Target, Lin-28 homolog B: VLILSTAFFYVVCTCDEEPFEPILAGSGYCKWFNVRMGFGFISMTSSEGKPVDPPLDVFVHQSKLVMEGFRSLREGEQVEFTFKRSSKGLESLRVTGPGGGPCSGSDRRPKGKAPPLKHHFKGIIDHH
Starting antibody, VH and VL: VH: QVQLVQSGAEVKKPGSSVKVSCKASGYTFTFASINWVRQAPGQGLEWMGRVLEFIDATDYAEKFKKRVTITADKSTSTAYMELSSLRSEDTAVYYCARYTYQKSDKRYWGQGTLVTVSS VL: EIVLTQSPDFQSVTPKEKVTITCSANSAVRSVYWYQQKPDQSPKLWVHGTSHLVSGVPSRFSGSGSGTDFTLTINSLEAEDAATYYCHHEGSDTSTFGGGTKVEIK

The predicted pose of the binder on its target:
């Protein structure tokens, strides 16, 4: 029954997990980034080579930043990234500087450990 | 449609505390925050702090951080702002506002709660 | 810490005349919001991203600026535009309002 419920698991996973969403390419700049909390938003000005006006904000978590050392973004920093649409909004999957190089990052350094994403938002990245 | 409904007006004595509620409805779970902004009579808007919907954390304006506590109860979709050690200069209308980060044109405000601090 | 300074604090303007409100930041910011507030009402978002009017805002309003200097303009004042206008910057961990500009009909 549980094995024959593969369709049920598929339906449940589809209900809990985002439906098929393509991975898209975007570019823009860091709108702001909170180094203490390890997250921010990118103002996306181009998606799939087409202008986006007004810019759309894309959620970014420090774990998606391609760079050495402390992962952060500086306000106004130019970025290129992949992203997807989820039930919670637009979220980045991999973020680089221009031309695929490392992100520049912020000079700020937090005290202590960044707070975790709330339970329901952990699934954005992990699909469960 | 997103609605924010705040608790009613309060009259408080100096030295006491006030807790204002902000019940939100008509929205989907997303990247957003509940912000608290106050306005003294005849004065401008003053940001006090926020609670995030997606990170278990708050931000406070430096001026208020020793006296304000901002919380949220997910089960009732209600945010709270508690201000302690009240003084007469804390007399103001207190607003909650929901900022939806990925749609910058979508910002929703409560009706305001007048808190009067007098002897 | 970002500080927004609005000018003027107050304007009394003849109907159909142009209104100009400025907002100066103490260091560069990417964009500002503008709010309209009428007496005994909650603030209403009027402009976002410096220059994008919120749906329903009349086209006589415009926003512009960059860096440290931003402007809200009403190119032909109507009676219904009498209100106080606030500029607003949202930073990574703080949020700041300008002091406001009250606009009245003369």
């Amino acid at each position: 029954v549980l094995i024959l419920s593969t369709a049920f698991f598929y339906v449940v996973c589809t209900c809990d997990e985002e439906p098929f969403e393509p991975i898209l390419a975007g570019s823009g700049y860091c709108k702001w980034f909170n180094v203490r909390m390890g997250f921010g938003f990118i103002s996306m000005t181009s998606s799939e080579g087409k202008p986006v006006d007004p810019p759309l904000d894309v959620f970014v978590h420090q774990s998606k930043l391609v760079m050495e050392g402390f992962r952060s973004l500086r306000e106004g920093e130019q970025v290129e990234f992949t992203f997807k649409r989820s039930s919670k909004g637009l979220e980045s999957l991999r973020v680089t500087g221009p031309g695929g190089g490392p992100c520049s990052g912020s000079d700020r350094r937090p005290k202590g450990k960044a707070p975790p994403l709330k339970h329901h938002f952990k699934g954005i990245i992990d699909h469960h | 449609q997103v609605q924010l409904v705040q608790s009613g007006a309060e009259v408080k004595k100096p030295g006491s505390s006030v807790k204002v509620s902000c019940k939100a409805s008509g929205y989907t779970f997303t990247f957003a925050s509940i912000n608290w902004v106050r306005q003294a009579p005849g004065q401008g808007l003053e940001w006090m702090g926020r609670v995030l919907e997606f990170i278990d954390a708050t931000d406070y304006a430096e001026k208020f951080k020793k006296r304000v506590t901002i919380t949220a109860d997910k089960s009732t979709s209600t945010a709270y702002m508690e201000l302690s050690s009240l003084r007469s200069e804390d007399t103001a209308v207190y607003y909650c506002a929901r900022y939806t980060y990925q749609k910058s044109d979508k910002r929703y405000w409560g009706q305001g709660t007048l808190v009067t601090v007098s002897s | 810490e970002i500080v927004l300074t609005q000018s003027p604090d107050f304007q009394s303007v003849t109907p159909k005349e142009k209104v100009t409100i400025t907002c100066s930041a103490n260091s560069a910011v990417r964009s500002v919001y503008w709010y309209q507030q009428k007496p005994d009402q909650s603030p209403k978002l009027w402009v976002h991203g410096t220059s994008h009017l919120v749906s329903g805002v009349p086209s006589r309003f415009s926003g512009s600026g960059s860096g440290t200097d931003f402007t809200l303009t009403i190119n032909s004042l109507e009676a219904e535009d009498a209100a106080t206008y606030y500029c607003h910057h949202e930073g990574s961990d703080t949020s700041t309002f300008g002091g406001g500009t009250k606009v009245e009909i003369k």

Both the structures and the outcomes below are computed, so every statement about binding is a model's prediction and not a laboratory finding. Residues are numbered sequentially along each chain shown, not by an antibody numbering scheme.

## Trial 1: VH Phe31 and Asp56

The starting antibody serves as the first baseline, meaning the best candidate so far. In CDR-H1, VH Phe31 packs against target Phe41, Phe59, Lys88 and Gly89. In CDR-H2, VH Asp56 has no steady contact with the target. How does a candidate with isoleucine in place of Phe31 and tyrosine in place of Asp56 change binding to the target?

Result: It is predicted to erode binding severely, so the baseline stays. The model cannot place this candidate reliably on the target, so there are no new contacts to read. One plausible reason is that isoleucine, smaller and not aromatic, fills the space beside Phe41 and Phe59 less well. The two substitutions came together, so the blame cannot be divided.

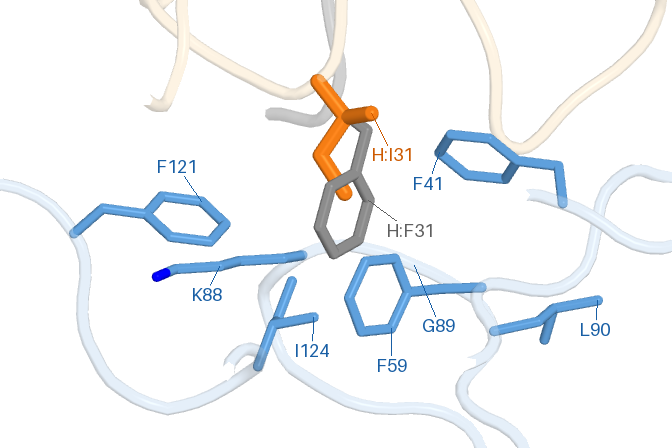
Isoleucine in place of VH Phe31 (old side chain gray, new one orange), with target residues including Phe41, Phe59, Lys88 and Gly89 in blue. Throughout, dashed lines are the polar contacts of just the one model drawn; the text counts only contacts that most of the models share.

## Trial 2: VH Thr30 and Asp59

VH Thr30, in CDR-H1, uses its side chain to hydrogen-bond to the backbone of target Lys88. VH Asp59, in CDR-H2, forms a salt bridge with target Arg36. Suppose aspartate replaced Thr30 and tyrosine replaced Asp59. What would happen to binding?

Result: It would probably weaken a great deal, by the model's estimate, and the baseline is unchanged. Again the predicted pose is too uncertain to show what the new residues touch. Tyrosine carries no negative charge, so losing the ionic partner of Arg36 is a likely contributor, though the change at Thr30 may matter too.

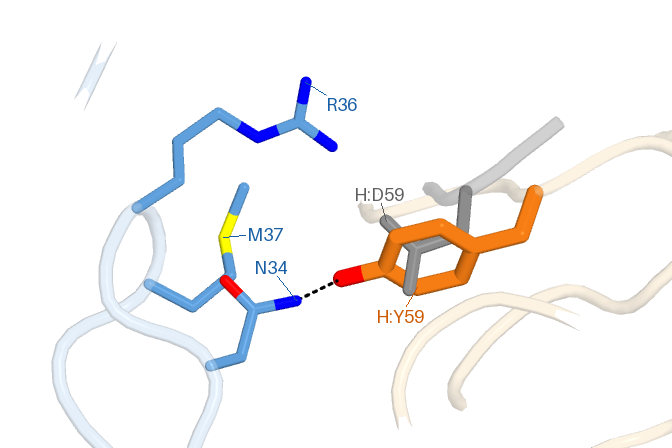
Tyrosine in place of VH Asp59, shown with target Asn34, Arg36 and Met37.

## Trial 3: VH Tyr101

VH Tyr101 sits in CDR-H3 and packs against two aromatic target residues, Trp32 and Phe41. Quick check on histidine in place of Tyr101, the only substitution in this candidate: gain, loss or wash?

Result: Loss, and a large one, according to the prediction. The baseline stays. No dependable placement emerges, so histidine's own contacts remain unknown. Histidine is smaller and more polar than tyrosine, which may suit the greasy, aromatic surface of Trp32 and Phe41 less well. Because nothing else was changed, this drop does belong to position 101.

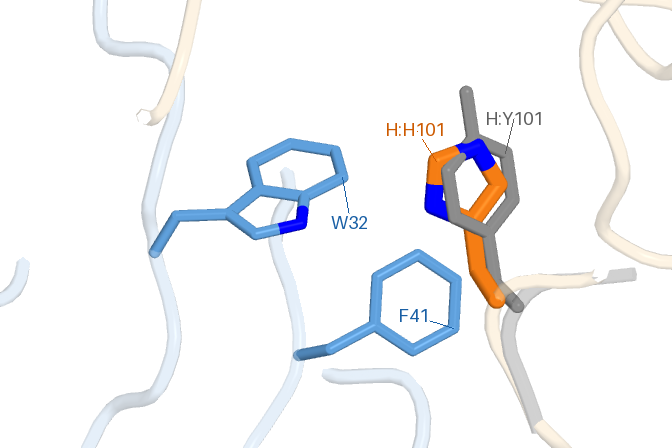
Histidine in place of VH Tyr101, shown with target Trp32 and Phe41.

## Trial 4: VH Phe54 and Asp59

VH Phe54, in CDR-H2, packs against target Phe39, Phe41 and Phe59. Its neighbor Asp59 holds the salt bridge with target Arg36. True or false: the candidate with tyrosine in place of Phe54 and arginine in place of Asp59 binds the target less tightly than the baseline does.

Result: True; it is predicted to bind far less tightly, and the baseline holds. The pose is once more too unsure to interpret. Arginine at 59 would bring a positive charge toward the positive Arg36, which probably hurts. Tyrosine also adds a polar hydroxyl where Phe54 met only aromatic rings, and its share of the loss is unresolved.

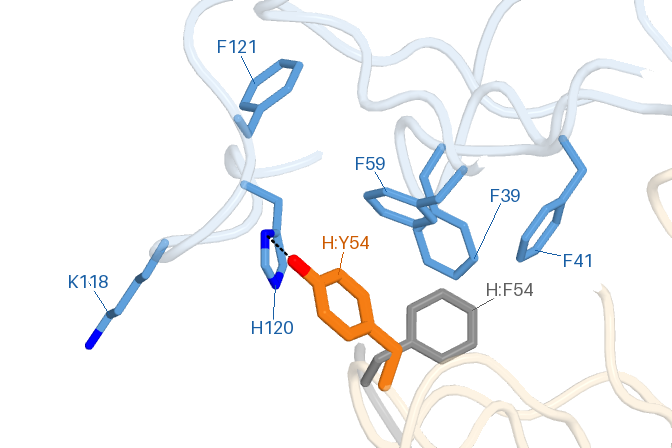
Tyrosine in place of VH Phe54, shown with target residues including Phe39, Phe41 and Phe59.

## Trial 5: VH Ser104

VH Ser104, in CDR-H3, makes only slight contact with target Lys31. How does lysine in place of Ser104 change binding to the target?

Result: It is predicted to erode binding, plainly but less drastically than the candidates before it. The baseline remains. Here the model does offer a readable pose: Lys104 lies close to target Lys31, and two positive charges repel, which is the likely reason for the loss. Elsewhere, the hydrogen bond from the backbone of VH Thr58 to target Arg36 disappears.

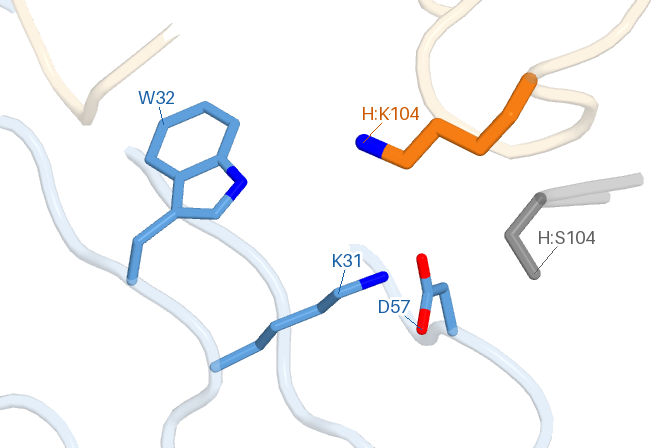
Lysine in place of VH Ser104, shown with target Lys31, Trp32 and Asp57.

## Trial 6: VH Phe29 and VL Arg30

VH Phe29, in CDR-H1, packs against target Lys88. On the other chain, VL Arg30, in CDR-L1, packs against target Tyr29 and Gly76. Suppose lysine replaced Phe29 and threonine replaced Arg30. What would happen to binding?

Result: It would likely improve by a large margin, the model predicts. Both substitutions are carried forward in the new baseline. VL Thr30 keeps its contact with Tyr29 and now hydrogen-bonds to target Glu75 through both backbone and side chain. VL Tyr33, His52 and His89 gain hydrogen bonds to target Lys31, Asp53 and Glu75, respectively. VH Lys29 only grazes Ser87 and Lys88, and VH Gln102 no longer packs on Asp57. The new bonding to Glu75 suggests that a small polar residue fits well at VL 30, but no candidate tests either substitution alone.

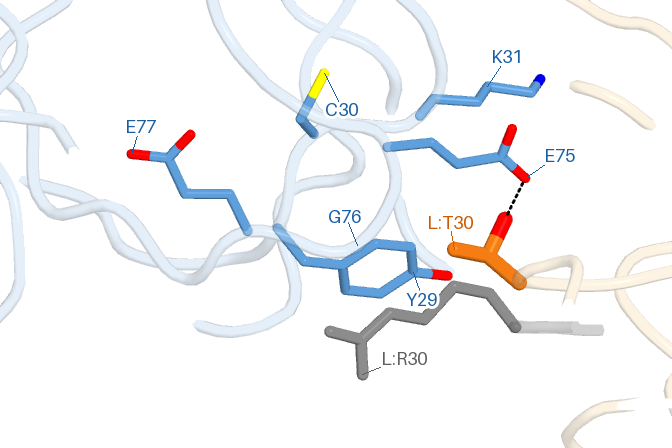
Threonine in place of VL Arg30, shown with target residues including Tyr29, Glu75 and Gly76.

## Trial 7: VH Thr58 and Tyr101

In the new baseline, VH Thr58 makes light contact with target Met37, while VH Tyr101 still packs against Trp32 and Phe41. Quick check on tryptophan in place of Thr58 together with leucine in place of Tyr101: gain, loss or wash?

Result: Loss, a plain one, in the model's ranking, so the baseline stays. Trp58 hydrogen-bonds to target Arg36 through its backbone. Leu101 still packs on Phe41 but no longer on Trp32. Leucine has no aromatic ring to set against Trp32, which may explain the drop, although the change at 58 could also contribute.

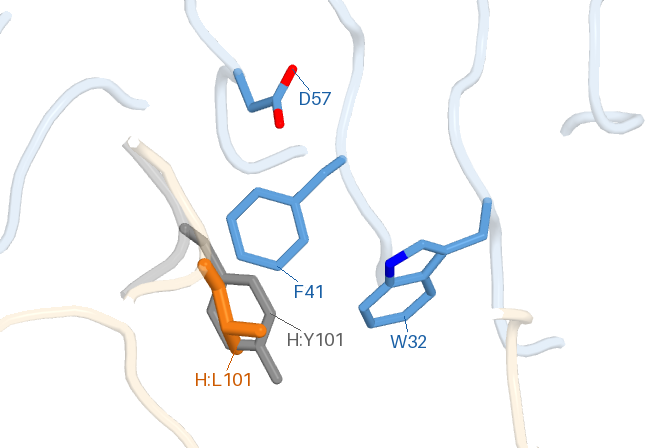
Leucine in place of VH Tyr101, shown with target Trp32, Phe41 and Asp57.

## Trial 8: VH Asp56 and Tyr101

VH Asp56 still has no steady target contact, and Tyr101 still packs on Trp32 and Phe41. True or false: the candidate with threonine in place of Asp56 and tryptophan in place of Tyr101 binds the target less tightly than the baseline does.

Result: False; predicted binding is roughly equal, and the baseline is kept. Thr56 also finds no steady partner. Trp101 retains both aromatic neighbors and adds contact with target Asp57, while VL Ser92 stops packing on Phe33. Tryptophan is large and aromatic like tyrosine, which probably explains why it can stand in.

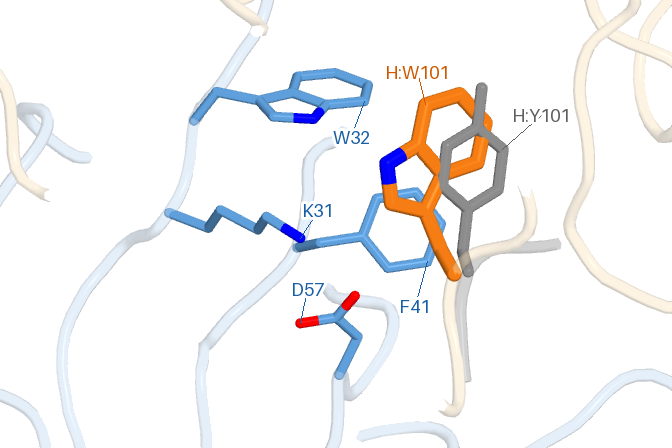
Tryptophan in place of VH Tyr101, shown with target Lys31, Trp32, Phe41 and Asp57.

## Trial 9: VH Leu52

VH Leu52, in CDR-H2, packs against target Met37 and Phe39. How does phenylalanine in place of Leu52 change binding to the target?

Result: It is predicted to boost binding, by a plain margin. This substitution joins the two already carried forward, and the baseline moves again. Phe52 keeps Met37 and Phe39 and also reaches Trp32. The larger aromatic side chain likely suits this hydrophobic patch better. Nearby, VL Ser92 gains a side-chain hydrogen bond to the backbone of target Phe33, but loses its packing on Trp32 and its hydrogen bond to Arg108.

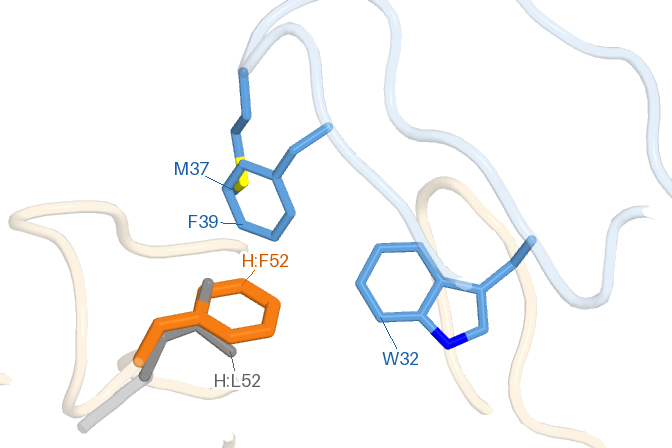
Phenylalanine in place of VH Leu52, shown with target Trp32, Met37 and Phe39.

## Trial 10: VH Gln102

VH Gln102, in CDR-H3, is held to target Asp57 by a hydrogen bond between the two backbones. Suppose tyrosine replaced Gln102. What would happen to binding?

Result: Probably little change at all, the model suggests, so the baseline stays. Tyr102 trades the bond with Asp57 for a hydrogen bond to target Arg85 and packing on Gly89 and Leu90. The new contacts may simply offset the lost one.

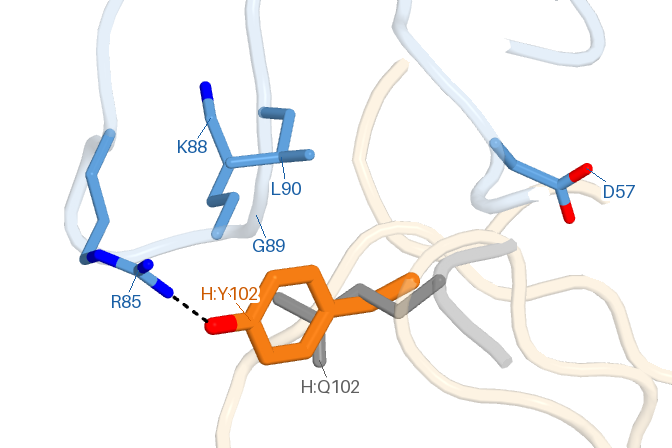
Tyrosine in place of VH Gln102, shown with target residues including Asp57, Arg85, Gly89 and Leu90.

## Trial 11: VH Ser104 and VL His48

VH Ser104 now lightly touches target Lys31 and Asp57. VL His48, a framework residue, packs against target Pro54. Quick check on asparagine in place of Ser104 with tyrosine in place of His48: gain, loss or wash?

Result: Wash, as predicted, with no change of baseline. Asn104 hydrogen-bonds to both Lys31 and Asp57, Tyr48 still packs on Pro54, and VH Phe54 gains contact with Lys88. The contacts look richer, yet they do not explain why no gain follows. Unlike lysine, asparagine is at least uncharged beside Lys31.

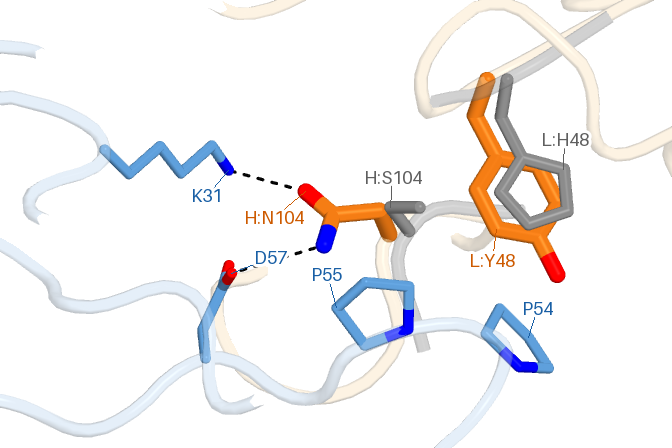
Asparagine in place of VH Ser104 and tyrosine in place of VL His48, shown with target Lys31, Pro54, Pro55 and Asp57.

## Trial 12: VL Glu90 and Ser92

Both positions lie in CDR-L3. VL Glu90 packs on target Trp32. VL Ser92 packs on Phe33, hydrogen-bonds to that residue's backbone through its side chain, and hydrogen-bonds to Asn34 through its own backbone. True or false: the candidate with histidine in place of Glu90 and tyrosine in place of Ser92 binds the target less tightly than the baseline does.

Result: True; the predicted loss is large, and the baseline stands. Tyr92 actually gains packing on Trp32 and Arg108 and a hydrogen bond to Arg108, while keeping Phe33 and the backbone bond to Asn34. Against that, His90 hardly meets Trp32, the side-chain bond from position 92 to Phe33 is gone, and VL Thr30 loses a hydrogen bond to Glu75. These mixed shifts do not clearly account for so large a drop, and the two substitutions cannot be separated.

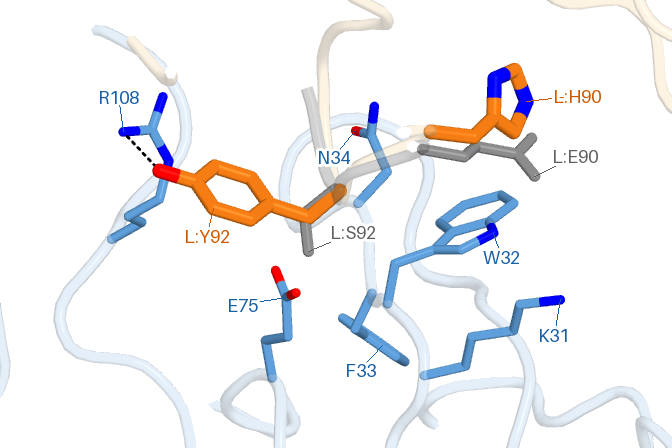
Histidine in place of VL Glu90 and tyrosine in place of VL Ser92, shown with target residues including Trp32, Phe33, Asn34 and Arg108.

## Trial 13: VH Ile55 and VL Glu90

VH Ile55, in CDR-H2, packs on target Phe39, and VL Glu90 packs on Trp32. How does a candidate with alanine in place of Ile55 and isoleucine in place of Glu90 change binding to the target?

Result: It is predicted to leave binding about as it is, and the baseline is unchanged. Ala55 still packs on Phe39, whereas Ile90 has only a light touch on Trp32. Several contacts vanish elsewhere, including VH Thr30's hydrogen bond to the backbone of Lys88, so the contacts alone do not explain the even result.

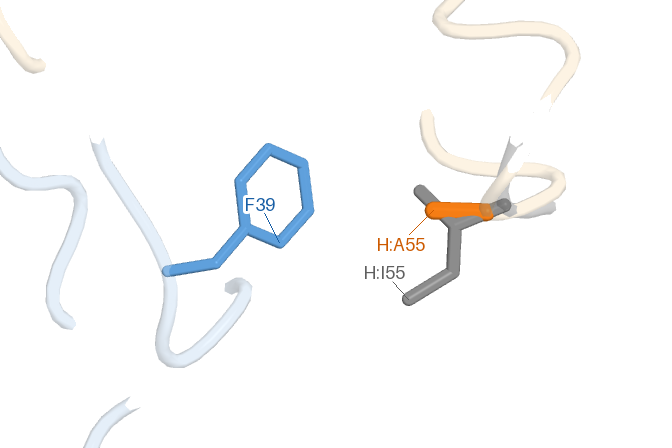
Alanine in place of VH Ile55, shown with target Phe39.

## Trial 14: VH Thr58

VH Thr58 hydrogen-bonds to target Arg36 through its backbone. Suppose aspartate replaced Thr58, with nothing else altered. What would happen to binding?

Result: Probably little change, by the model's reckoning, and the baseline stays. Asp58 makes the same backbone hydrogen bond to Arg36. Since that contact does not depend on the side chain, the even outcome is unsurprising; the added negative charge brings no predicted benefit.

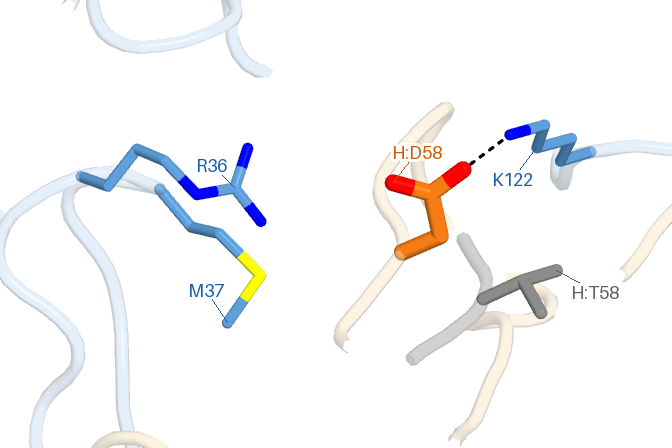
Aspartate in place of VH Thr58, shown with target Arg36, Met37 and Lys122.

## Trial 15: VH Tyr101 and Lys103

VH Tyr101 packs on target Trp32 and Phe41, while its CDR-H3 neighbor Lys103 makes only slight contact with Leu56. Quick check on threonine in place of Tyr101 with phenylalanine in place of Lys103: gain, loss or wash?

Result: Loss, a plain one, the model predicts, so the baseline holds. Thr101 keeps Phe41 but gives up Trp32. Phe103 packs on Leu56, and VL Glu90 gains a salt bridge with Lys31, yet neither rescues the candidate. The small, non-aromatic threonine is the likelier weakness, though the pairing prevents certainty.

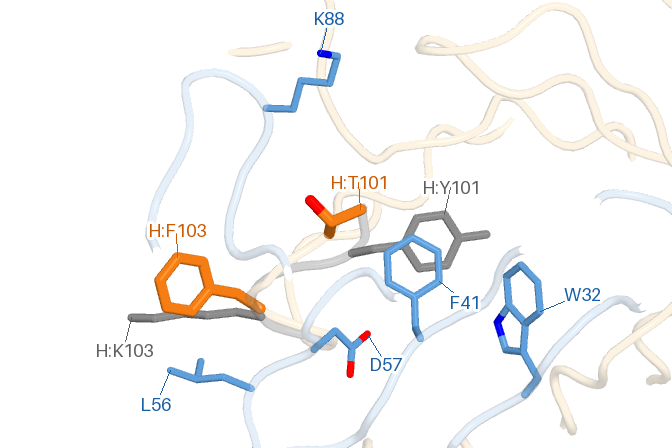
Threonine in place of VH Tyr101 and phenylalanine in place of VH Lys103, shown with target residues including Trp32, Phe41 and Leu56.

## Trial 16: VL His52

VL His52, in CDR-L2, hydrogen-bonds to target Asp53 and packs on Pro54. True or false: the candidate with tyrosine in place of His52 binds the target less tightly than the baseline does.

Result: False; binding is predicted to be roughly equal, and the baseline stays. Tyr52 keeps the hydrogen bond to Asp53 and the packing on Pro54, and adds packing on Asp53 and Pro55. Both side chains can be polar and aromatic at once, which probably makes them interchangeable here.

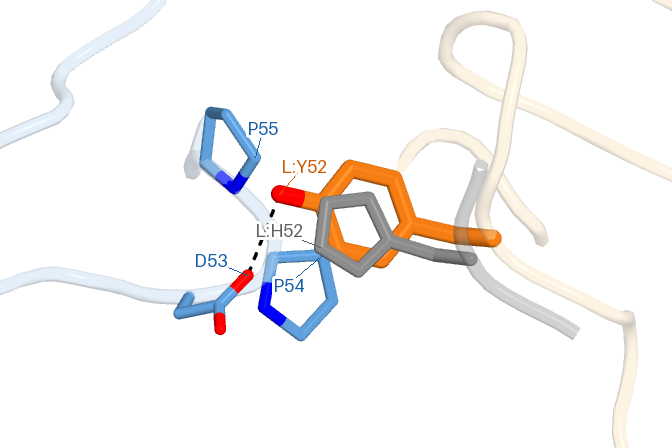
Tyrosine in place of VL His52, shown with target Asp53, Pro54 and Pro55.

## What this target wants from a binder

The best candidate overall carries three substitutions: lysine in place of VH Phe29, phenylalanine in place of VH Leu52, and threonine in place of VL Arg30. Its binding is predicted to be far stronger than that of the starting antibody.

Final antibody, VH and VL: VH: QVQLVQSGAEVKKPGSSVKVSCKASGYTKTFASINWVRQAPGQGLEWMGRVFEFIDATDYAEKFKKRVTITADKSTSTAYMELSSLRSEDTAVYYCARYTYQKSDKRYWGQGTLVTVSS VL: EIVLTQSPDFQSVTPKEKVTITCSANSAVTSVYWYQQKPDQSPKLWVHGTSHLVSGVPSRFSGSGSGTDFTLTINSLEAEDAATYYCHHEGSDTSTFGGGTKVEIK

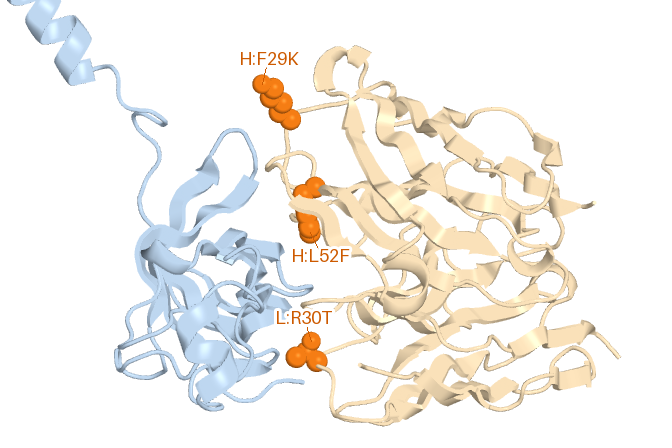
The whole final complex, with the target in pale blue, the binder in pale orange, and the side chains that differ from the start as orange spheres.

The predictions favor an aromatic VH surface against the target's hydrophobic patch of Trp32, Met37, Phe39, Phe41 and Phe59. At VH 101, a large aromatic that meets both Trp32 and Phe41 does best: tyrosine and tryptophan rank alike, histidine alone fails badly, and leucine and threonine fall short in paired changes. At VH 52, phenylalanine beats leucine. Phenylalanine at VH 31 and VH 54 also looks worth keeping, though each was tested only alongside another substitution.

Charge matters at the edges. Aspartate at VH 59 pairs with target Arg36, and both candidates that lost it fell sharply, again in paired changes. At VH 104, near target Lys31, lysine is best avoided, while serine or asparagine is acceptable. At VL 30, small, polar threonine bonds with Glu75, but its benefit is not separated from that of lysine at VH 29.

Other positions seem more forgiving. Aspartate at VH 58, tyrosine at VH 102 and tyrosine at VL 52 each leave predicted binding about level. So do alanine at VH 55 and tyrosine at VL 48, within paired changes. In CDR-L3, the predictions advise caution about changing VL 90 and 92 together, since that pairing costs much for reasons the contacts do not settle.